# Substitutions in a nanobody against a bacterial carrier domain-containing protein

The target was a bacterial carrier domain-containing protein.

Target sequence: MFQPLDSPQPKQLPRTVEEVVDILFSDLLLRDRVIMATLSEEELDSSVYLALAKSIRKEFGLYNGNDHLIESCRSYLGREYDSFEDPAMVIIKELWRKIRANHHLRLVKA

Starting nanobody, numbered sequentially along the chain: QLQLVESGGGLVQAGGSMRLSCAASGTDYVYLMGWHRQAPGKQRELVARIVLRITEYDDSVKGRFTISRDNTKNTVYLQMNSLKVEDTAVYYCAAARFGSRSPDENGFDYWGQGTQVTVSS

Computed backbone of the complex, before any changes:
Amino acid sequence: MFQPLDSPQPKQLPRTVEEVVDILFSDLLLRDRVIMATLSEEELDSSVYLALAKSIRKEFGLYNGNDHLIESCRSYLGREYDSFEDPAMVIIKELWRKIRANHHLRLVKA
Amino acid sequence: QLQLVESGGGLVQAGGSMRLSCAASGTDYVYLMGWHRQAPGKQRELVARIVLRITEYDDSVKGRFTISRDNTKNTVYLQMNSLKVEDTAVYYCAAARFGSRSPDENGFDYWGQGTQVTVSS
Repeated sequence: MFQPLDSPQPKQLPRTVEEVVDILFSDLLLRDRVIMATLSEEELDSSVYLALAKSIRKEFGLYNGNDHLIESCRSYLGREYDSFEDPAMVIIKELWRKIRANHHLRLVKA
Repeated sequence: QLQLVESGGGLVQAGGSMRLSCAASGTDYVYLMGWHRQAPGKQRELVARIVLRITEYDDSVKGRFTISRDNTKNTVYLQMNSLKVEDTAVYYCAAARFGSRSPDENGFDYWGQGTQVTVSS
């Protein structure tokens, strides 16, 4: 038995930051979301980036054939993102922002 | 302190299958898990890793090995099919939690004791 159950369709890659973020968000465990919501931006840079950026580039074809996703990432560069920001970090930070927006009630839960 | 408990190793005939398991005890904040292997006299090499839903495999095991994670636990599995004598090695579970201070080049900060997999011809 061989199965691509955990693989996306090889030739159907997400084209936008939002699509990638939705995929990653939907696959997070609740505990992972809670923990990520507590991280500072500095902690994203120093730990989450190391673990996630390589995998994101490989899975979604950043710098390896997915021109649409690269252009989507670049559309975030400028005022809110440093013009030198790594596209993979744009995705990670947008994921982090979505998590925080959806879990702000849990940050104050007793 | 994160502890990784491996199981599933042993002896198997070439062409056979084996499933390794690894549970991270006592925590829900492990976000990266994976498997490395080390054959005698060789450097330890990445076999497979999983972070969120993203999987990566060494080219030598693609199509034969599948890494998966229990969605409700910090438990990772390595299903090994079509085993070859060259797959013989000690297999190490590895993991990282948020806030790791000394991750390796693949992001891992914690390691299991290893489990021997021996593939006989």

All structures and outcomes described here were computed from predicted models of the interface, and none was measured.

## The CDR3 loop and the CDR2 contacts

The first step changed the binder's glycine 99 to arginine, in CDR3, and gave a large predicted gain. The glycine had only grazed target Ser47. Arg99 hydrogen-bonded to the backbone and side chain of target Thr38, lay against Leu39 and Glu43, and formed a salt bridge with that glutamate. Arginine probably suited this spot because its aliphatic stem could cover the leucine while its charged tip met the polar groups. This design became the running best.

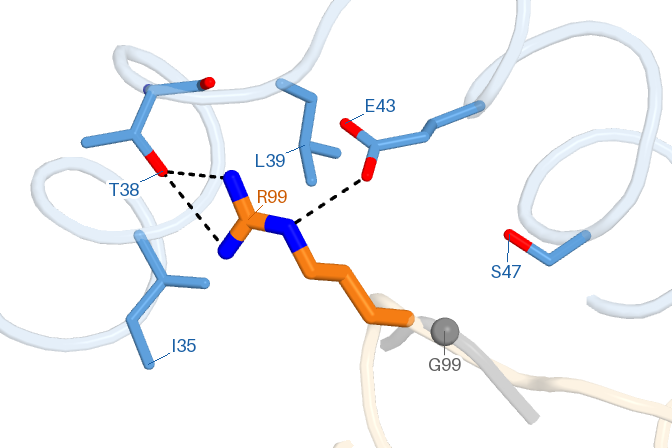
Glycine 99 to arginine, with the old side chain in gray, the new one in orange and target residues, including Thr38, Leu39 and Glu43, in blue. Throughout, dashed lines are the polar contacts of just the one model drawn; the text goes by what most predictions agree on, which may be fewer bonds.

Step two combined isoleucine 54 to histidine in CDR2 with aspartate 104 to tyrosine and glycine 107 to methionine in CDR3, and was predicted to be strongly deleterious. Binder Ile54 had rested on target Ser55 and Glu59, while the CDR3 pair had only skimmed the helix around target Leu50. The variant could not be placed reliably. Added bulk may have crowded the interface, but no single substitution could be blamed.

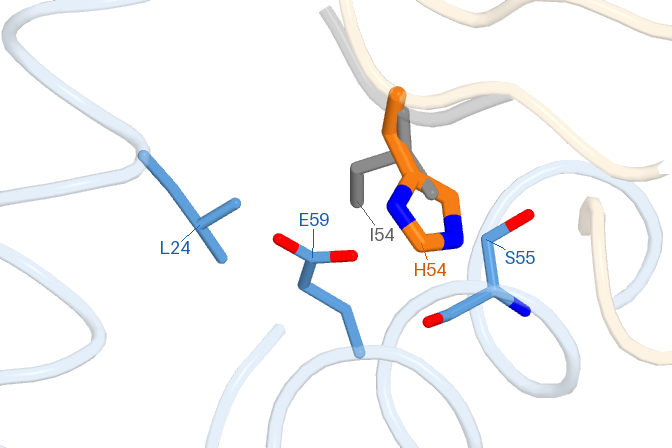
Isoleucine 54 to histidine, overlaid on the earlier pose, with target Leu24, Ser55 and Glu59.

Step three changed glycine 107 to alanine alone, and the binder was predicted to bind far more weakly. Gly107 had made only glancing contact with target Leu50 and Ala51, yet adding a methyl group left no trustworthy model of the complex. The contacts did not explain this. CDR3 may have needed the clearance, or a backbone conformation that glycine adopts easily.

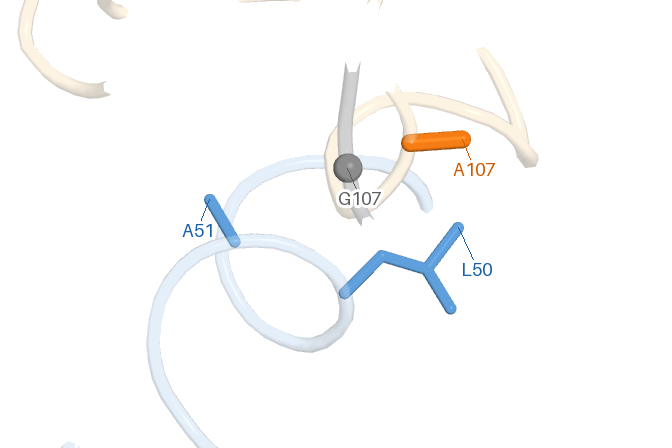
Glycine 107 to alanine, overlaid on the earlier pose, with target Leu50 and Ala51.

In step four, the binder's leucine 52 to phenylalanine, in CDR2, produced a predicted loss. The leucine had nestled against target Leu28 and the target's own Leu52. The ring kept those partners and reached target Asp32, while binder Tyr31 lost target Leu52 and gained a hydrogen bond to the Ser47 backbone. Since contacts were mostly gained, they did not account for the loss, though a flat ring may have fitted less well than a branched chain.

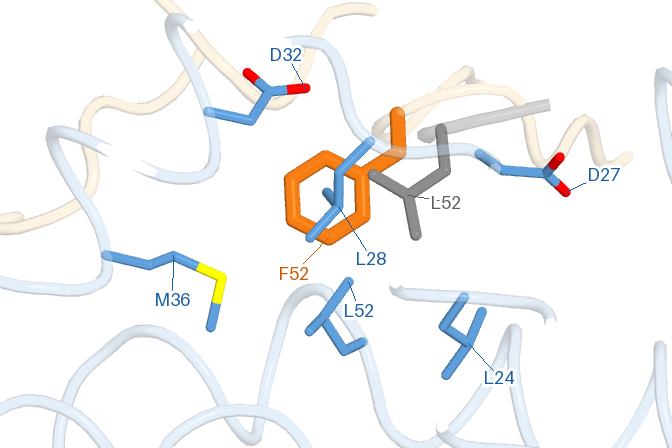
Binder leucine 52 to phenylalanine, with target Leu24, Leu28, Asp32 and Leu52.

Step five paired phenylalanine 98 to alanine with glutamate 105 to valine, both in CDR3, for a large predicted loss. Binder Phe98 had covered target Asp32, Ile35, Met36 and Leu39, whereas Glu105 had hardly reached target Leu50. No dependable binding orientation emerged. Stripping the ring from a largely hydrophobic patch seemed the likelier cause, although neither change was tried alone.

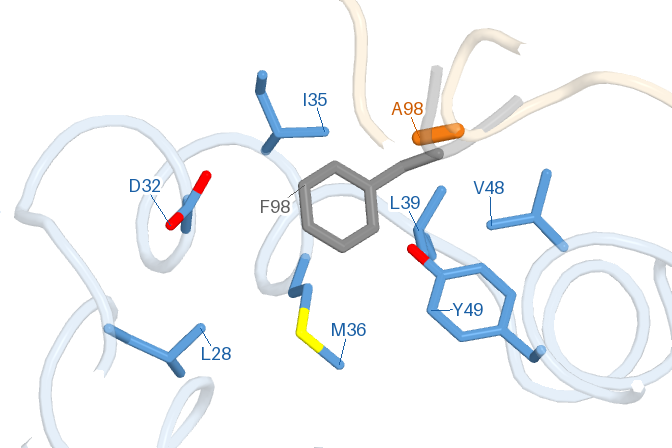
Phenylalanine 98 to alanine, with target Asp32, Ile35, Met36 and Leu39.

Step six changed the binder's leucine 52 to phenylalanine, phenylalanine 98 to tyrosine and arginine 99 to methionine, a set predicted to be strongly deleterious. The model was too uncertain to show new contacts. Phe52 had already been unfavorable alone, and methionine, though long and flexible, lacked the charge and hydrogen-bond donors that Arg99 had offered target Glu43 and Thr38. The tyrosine's effect could not be separated from theirs.

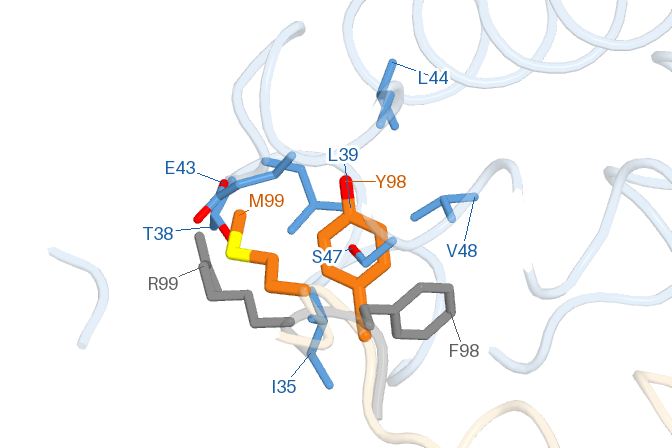
Phenylalanine 98 to tyrosine and arginine 99 to methionine, overlaid on the earlier pose, with target Ile35, Thr38, Leu39 and Glu43.

With arginine 99 to leucine, in step seven, the nanobody was predicted to bind much more weakly. Its position on the target became uncertain. Leucine could in principle have packed against target Leu39, but it had nothing to offer Thr38 or Glu43, which suggested that the polar end of the arginine mattered.

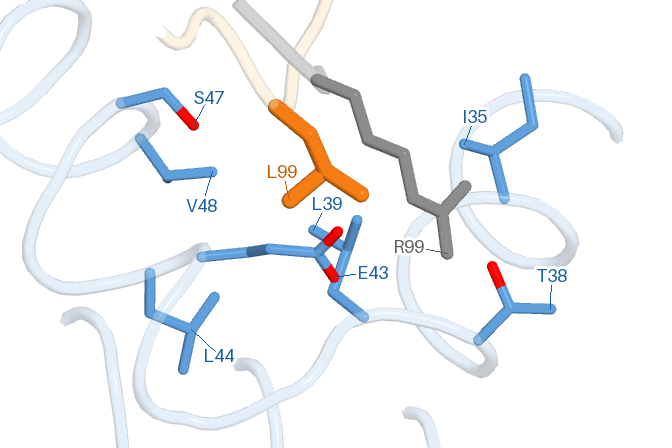
Arginine 99 to leucine, overlaid on the earlier pose, with target Thr38, Leu39 and Glu43.

Step eight, arginine 49 to glutamine in CDR2, was predicted to be deleterious. Binder Arg49 had hydrogen-bonded to target Ser55 and to the backbone of Ala51, a helical turn away. The shorter glutamine held only Ser55, and binder Tyr31 moved from target Ala51 and Leu52 toward Ser47 and Val48. Arginine's reach probably helped keep the binder in register along this helix.

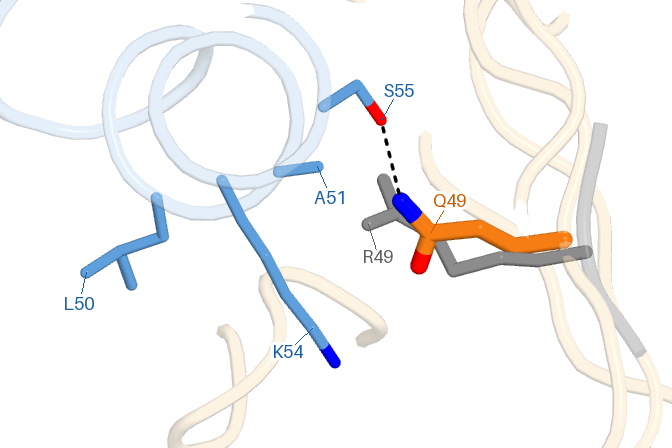
Arginine 49 to glutamine, with target Ala51, Lys54 and Ser55.

Step nine changed arginine 99 to phenylalanine and brought a large predicted loss. The ring could not replace the bonds to target Thr38 and Glu43, and no credible complex was obtained. Even glycine had allowed a defined interface, so a bulky nonpolar group beside these polar residues may have carried a penalty of its own.

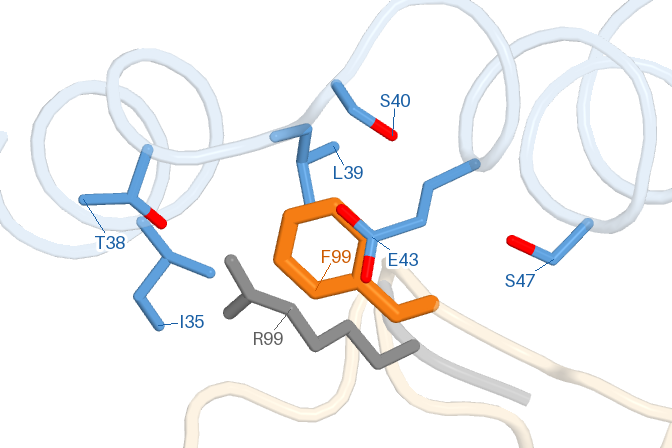
Arginine 99 to phenylalanine, overlaid on the earlier pose, with target Thr38, Leu39 and Glu43.

## The helical surfaces around target Asp32 and Lys58

Step ten combined tyrosine 31 to phenylalanine in CDR1, glutamate 56 to aspartate in CDR2 and phenylalanine 98 to tyrosine in CDR3, and was predicted to be beneficial. Binder Phe31 kept target Ala51 and Leu52 and added Val48, a nonpolar setting for a ring without a hydroxyl. Asp56 gave up the glutamate's hydrogen bond to target Ser55 but formed a salt bridge with Lys58. Tyr98 preserved the old ring's packing and added a hydrogen bond to target Asp32. Any of these could have contributed, and all three were carried forward with Arg99 as the running best.

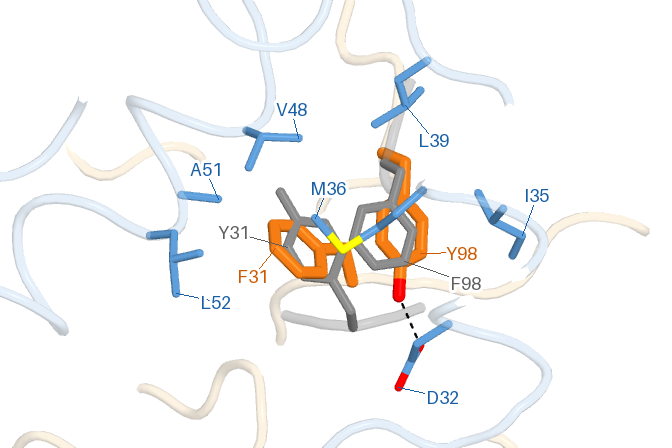
Phenylalanine 98 to tyrosine and tyrosine 31 to phenylalanine, with target Asp32, Ile35, Val48, Ala51 and Leu52.

In step eleven, valine 51 to threonine in CDR2 and serine 100 to threonine in CDR3 gave a large predicted loss. Binder Val51 had leaned on target Leu52, and the backbone of Ser100 had hydrogen-bonded to target Ser47. Conservative as both changes looked, the variant found no convincing placement. A hydroxyl at a hydrophobic contact, or a branched side chain constraining CDR3, could have been responsible.

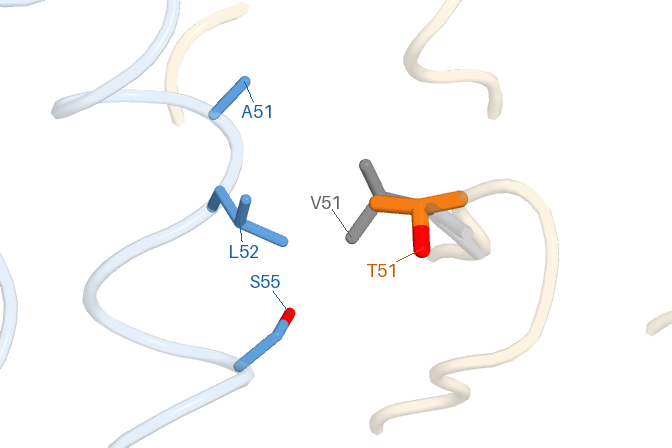
Valine 51 to threonine, overlaid on the earlier pose, with target Ala51, Leu52 and Ser55.

Step twelve changed tyrosine 29 to phenylalanine in CDR1, isoleucine 54 to aspartate and arginine 99 to glycine, and the result was predicted to bind far more weakly. Binder Phe29 stayed against target Arg31 and Ile35. Asp54 lost the isoleucine's contact with target Glu59 but gained a hydrogen bond to Ser55 and a salt bridge with Lys58. Gly99 offered only a backbone hydrogen bond to target Ser47. The new polar contacts apparently could not make up for releasing target Thr38, Leu39 and Glu43, although the other substitutions may have had costs too.

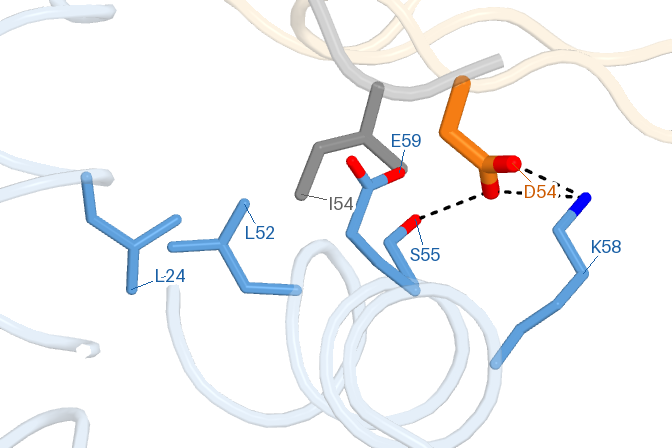
Isoleucine 54 to aspartate, with target Ser55, Lys58 and Glu59.

Aspartate 56 to serine, tyrosine 98 to phenylalanine and arginine 99 to glycine made up step thirteen, which was predicted to be strongly deleterious. Binder Ser56 lost the salt bridge to target Lys58 and scarcely reached Ser55. Phe98 stayed on the hydrophobic patch, while binder Tyr29 took over hydrogen bonding to target Asp32. Gly99 again held only target Ser47. Given the first step, removing the arginine probably explained much of the loss.

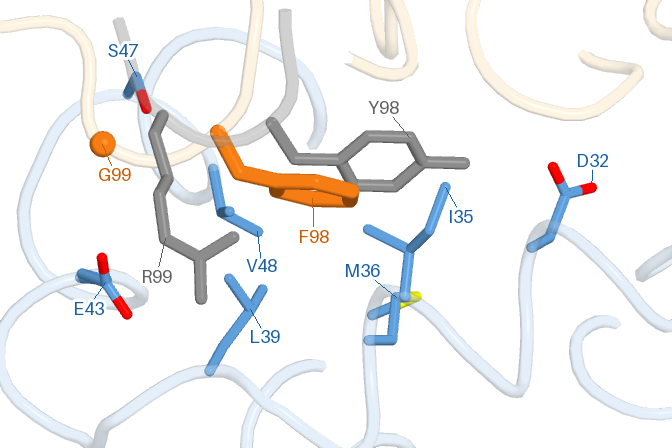
Tyrosine 98 to phenylalanine and arginine 99 to glycine, with target Asp32, Leu39, Glu43 and Ser47.

## CDR1, the CDR2 edge and the patch under CDR3

Step fourteen changed the binder's tyrosine 29 to glutamine and leucine 32 to phenylalanine, both in CDR1, and was predicted to be neutral. Gln29 lost target Arg31 and only brushed Ile35, while Phe32 met target Val48 where the leucine had met Ala51. The nanobody shifted, gaining contacts with target Tyr49 but losing others with Ala51 and Leu52. These exchanges seemed to cancel, and the running best was unchanged.

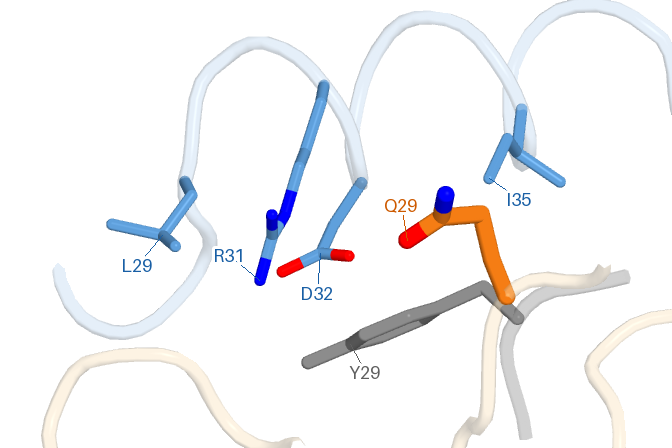
Tyrosine 29 to glutamine, with target Arg31, Asp32 and Ile35.

Step fifteen changed arginine 53 to glycine and threonine 55 to proline, both in CDR2, and the nanobody was predicted to bind more tightly. Binder Arg53 had lain against target Asp27, whereas Thr55 and both new residues made no persistent contact, so direct interactions did not explain the gain. Elsewhere, binder Tyr29 and Leu52 closed onto target Asp32, the tyrosine with a hydrogen bond, and framework Lys62 no longer sat near the like charge of target Lys58. Binder Phe31 lost target Val48 and Leu52. Glycine and proline may have reshaped the loop and slightly reseated the binder. Both were carried into the running best.

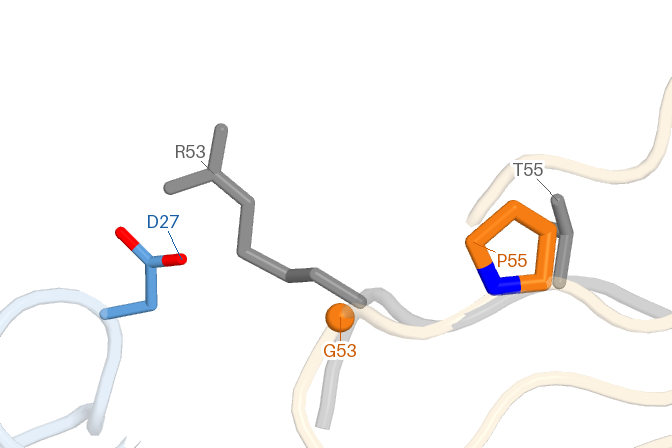
Arginine 53 to glycine and threonine 55 to proline, with target Asp27.

In step sixteen, aspartate 56 to alanine with tyrosine 98 to threonine gave a large predicted loss. Binder Asp56 had paired with target Lys58, and Tyr98 had spanned target Asp32, Ile35, Met36, Leu39 and Val48. The new geometry was too doubtful to interpret, but alanine could not form a salt bridge, and threonine was presumably too small to cover that patch.

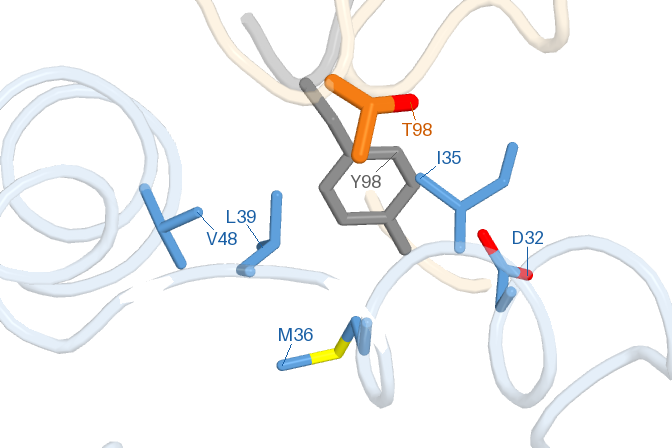
Tyrosine 98 to threonine, overlaid on the earlier pose, with target Asp32, Ile35, Met36 and Leu39.

Step seventeen, the binder's leucine 52 to lysine and tyrosine 98 to lysine, was predicted to be severely deleterious. No reliable arrangement of the chains resulted. Both original residues had touched target Asp32, a possible partner for lysine, but their other neighbors were mostly hydrophobic, including target Leu28, Ile35 and Met36. Burying charges there probably cost more than an ion pair could repay.

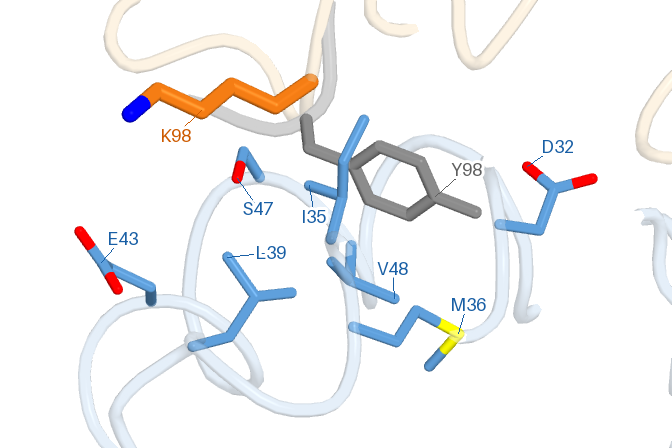
Tyrosine 98 to lysine, overlaid on the earlier pose, with target Asp32, Ile35, Met36 and Leu39.

Step eighteen paired tyrosine 29 to isoleucine with serine 100 to asparagine, and the design was predicted to bind more weakly. Binder Ile29 kept target Arg31 and Ile35 but lost the tyrosine's packing and hydrogen bond with Asp32, a residue that binder Leu52 also released. Asn100 made a backbone hydrogen bond to target Ser47, which the serine by then only grazed, while binder Tyr98 lost its own. The looser hold on target Asp32 was a plausible cause, though not an isolated one.

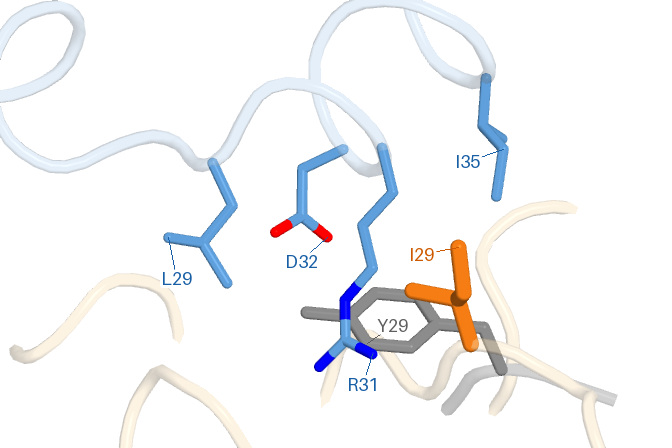
Tyrosine 29 to isoleucine, with target Arg31, Asp32 and Ile35.

Step nineteen changed arginine 49 to leucine and serine 100 to tyrosine, and the predicted loss was large. The binding mode was left unresolved. Leucine could not reproduce the arginine's hydrogen bonds to target Ala51 and Ser55, and the tyrosine may have been too bulky for the space beside target Ser47.

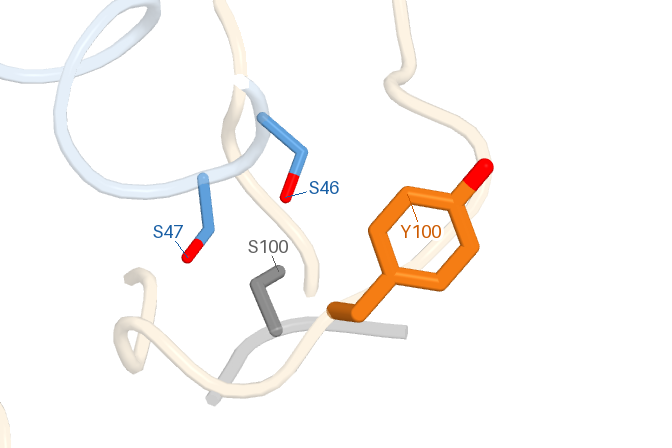
Serine 100 to tyrosine, overlaid on the earlier pose, with target Ser46 and Ser47.

## The whole interface

The best design overall came from step fifteen. It carried glycine 99 to arginine, tyrosine 31 to phenylalanine, glutamate 56 to aspartate, phenylalanine 98 to tyrosine, arginine 53 to glycine and threonine 55 to proline. Its interface was modelled with confidence, and it was predicted to bind far more tightly than the starting nanobody.

Final sequence: QLQLVESGGGLVQAGGSMRLSCAASGTDYVFLMGWHRQAPGKQRELVARIVLGIPDYDDSVKGRFTISRDNTKNTVYLQMNSLKVEDTAVYYCAAARYRSRSPDENGFDYWGQGTQVTVSS

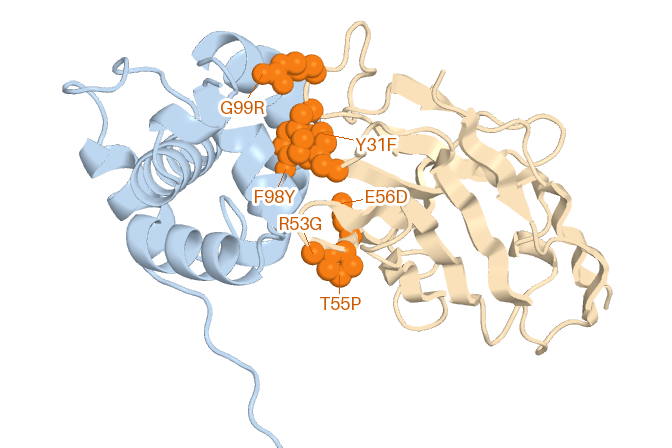
The whole final complex, with the target in pale blue, the binder in pale orange and the side chains that differ from the start as orange spheres.

The predictions favored a binder anchored by neighboring CDR3 residues. The clearest preference was for arginine at 99, long and positively charged, reaching target Thr38 and Glu43. Position 98 appeared to need an aromatic ring over target Ile35, Met36 and Leu39, and tyrosine there could also hydrogen-bond to target Asp32, as binder Tyr29 did.

In CDR2, the favored design used Arg49 to bridge target Ala51 and Ser55, and Asp56 to pair with target Lys58. The binder's aliphatic Val51, Leu52 and Ile54 covered target Leu24, Leu28 and Leu52, while Phe31 and Leu32 of CDR1 rested on target Ala51. The support for binder Phe31, Asp56 and the Tyr98 hydroxyl came only as a group, as did that for Gly53 and Pro55.

The predictions disfavored glycine or a hydrophobic residue at binder position 99, a shorter side chain at 49, phenylalanine at 52 and even alanine at 107. Combined substitutions also argued, less directly, against small or charged residues at 98 and against polar groups at the hydrophobic CDR2 contacts.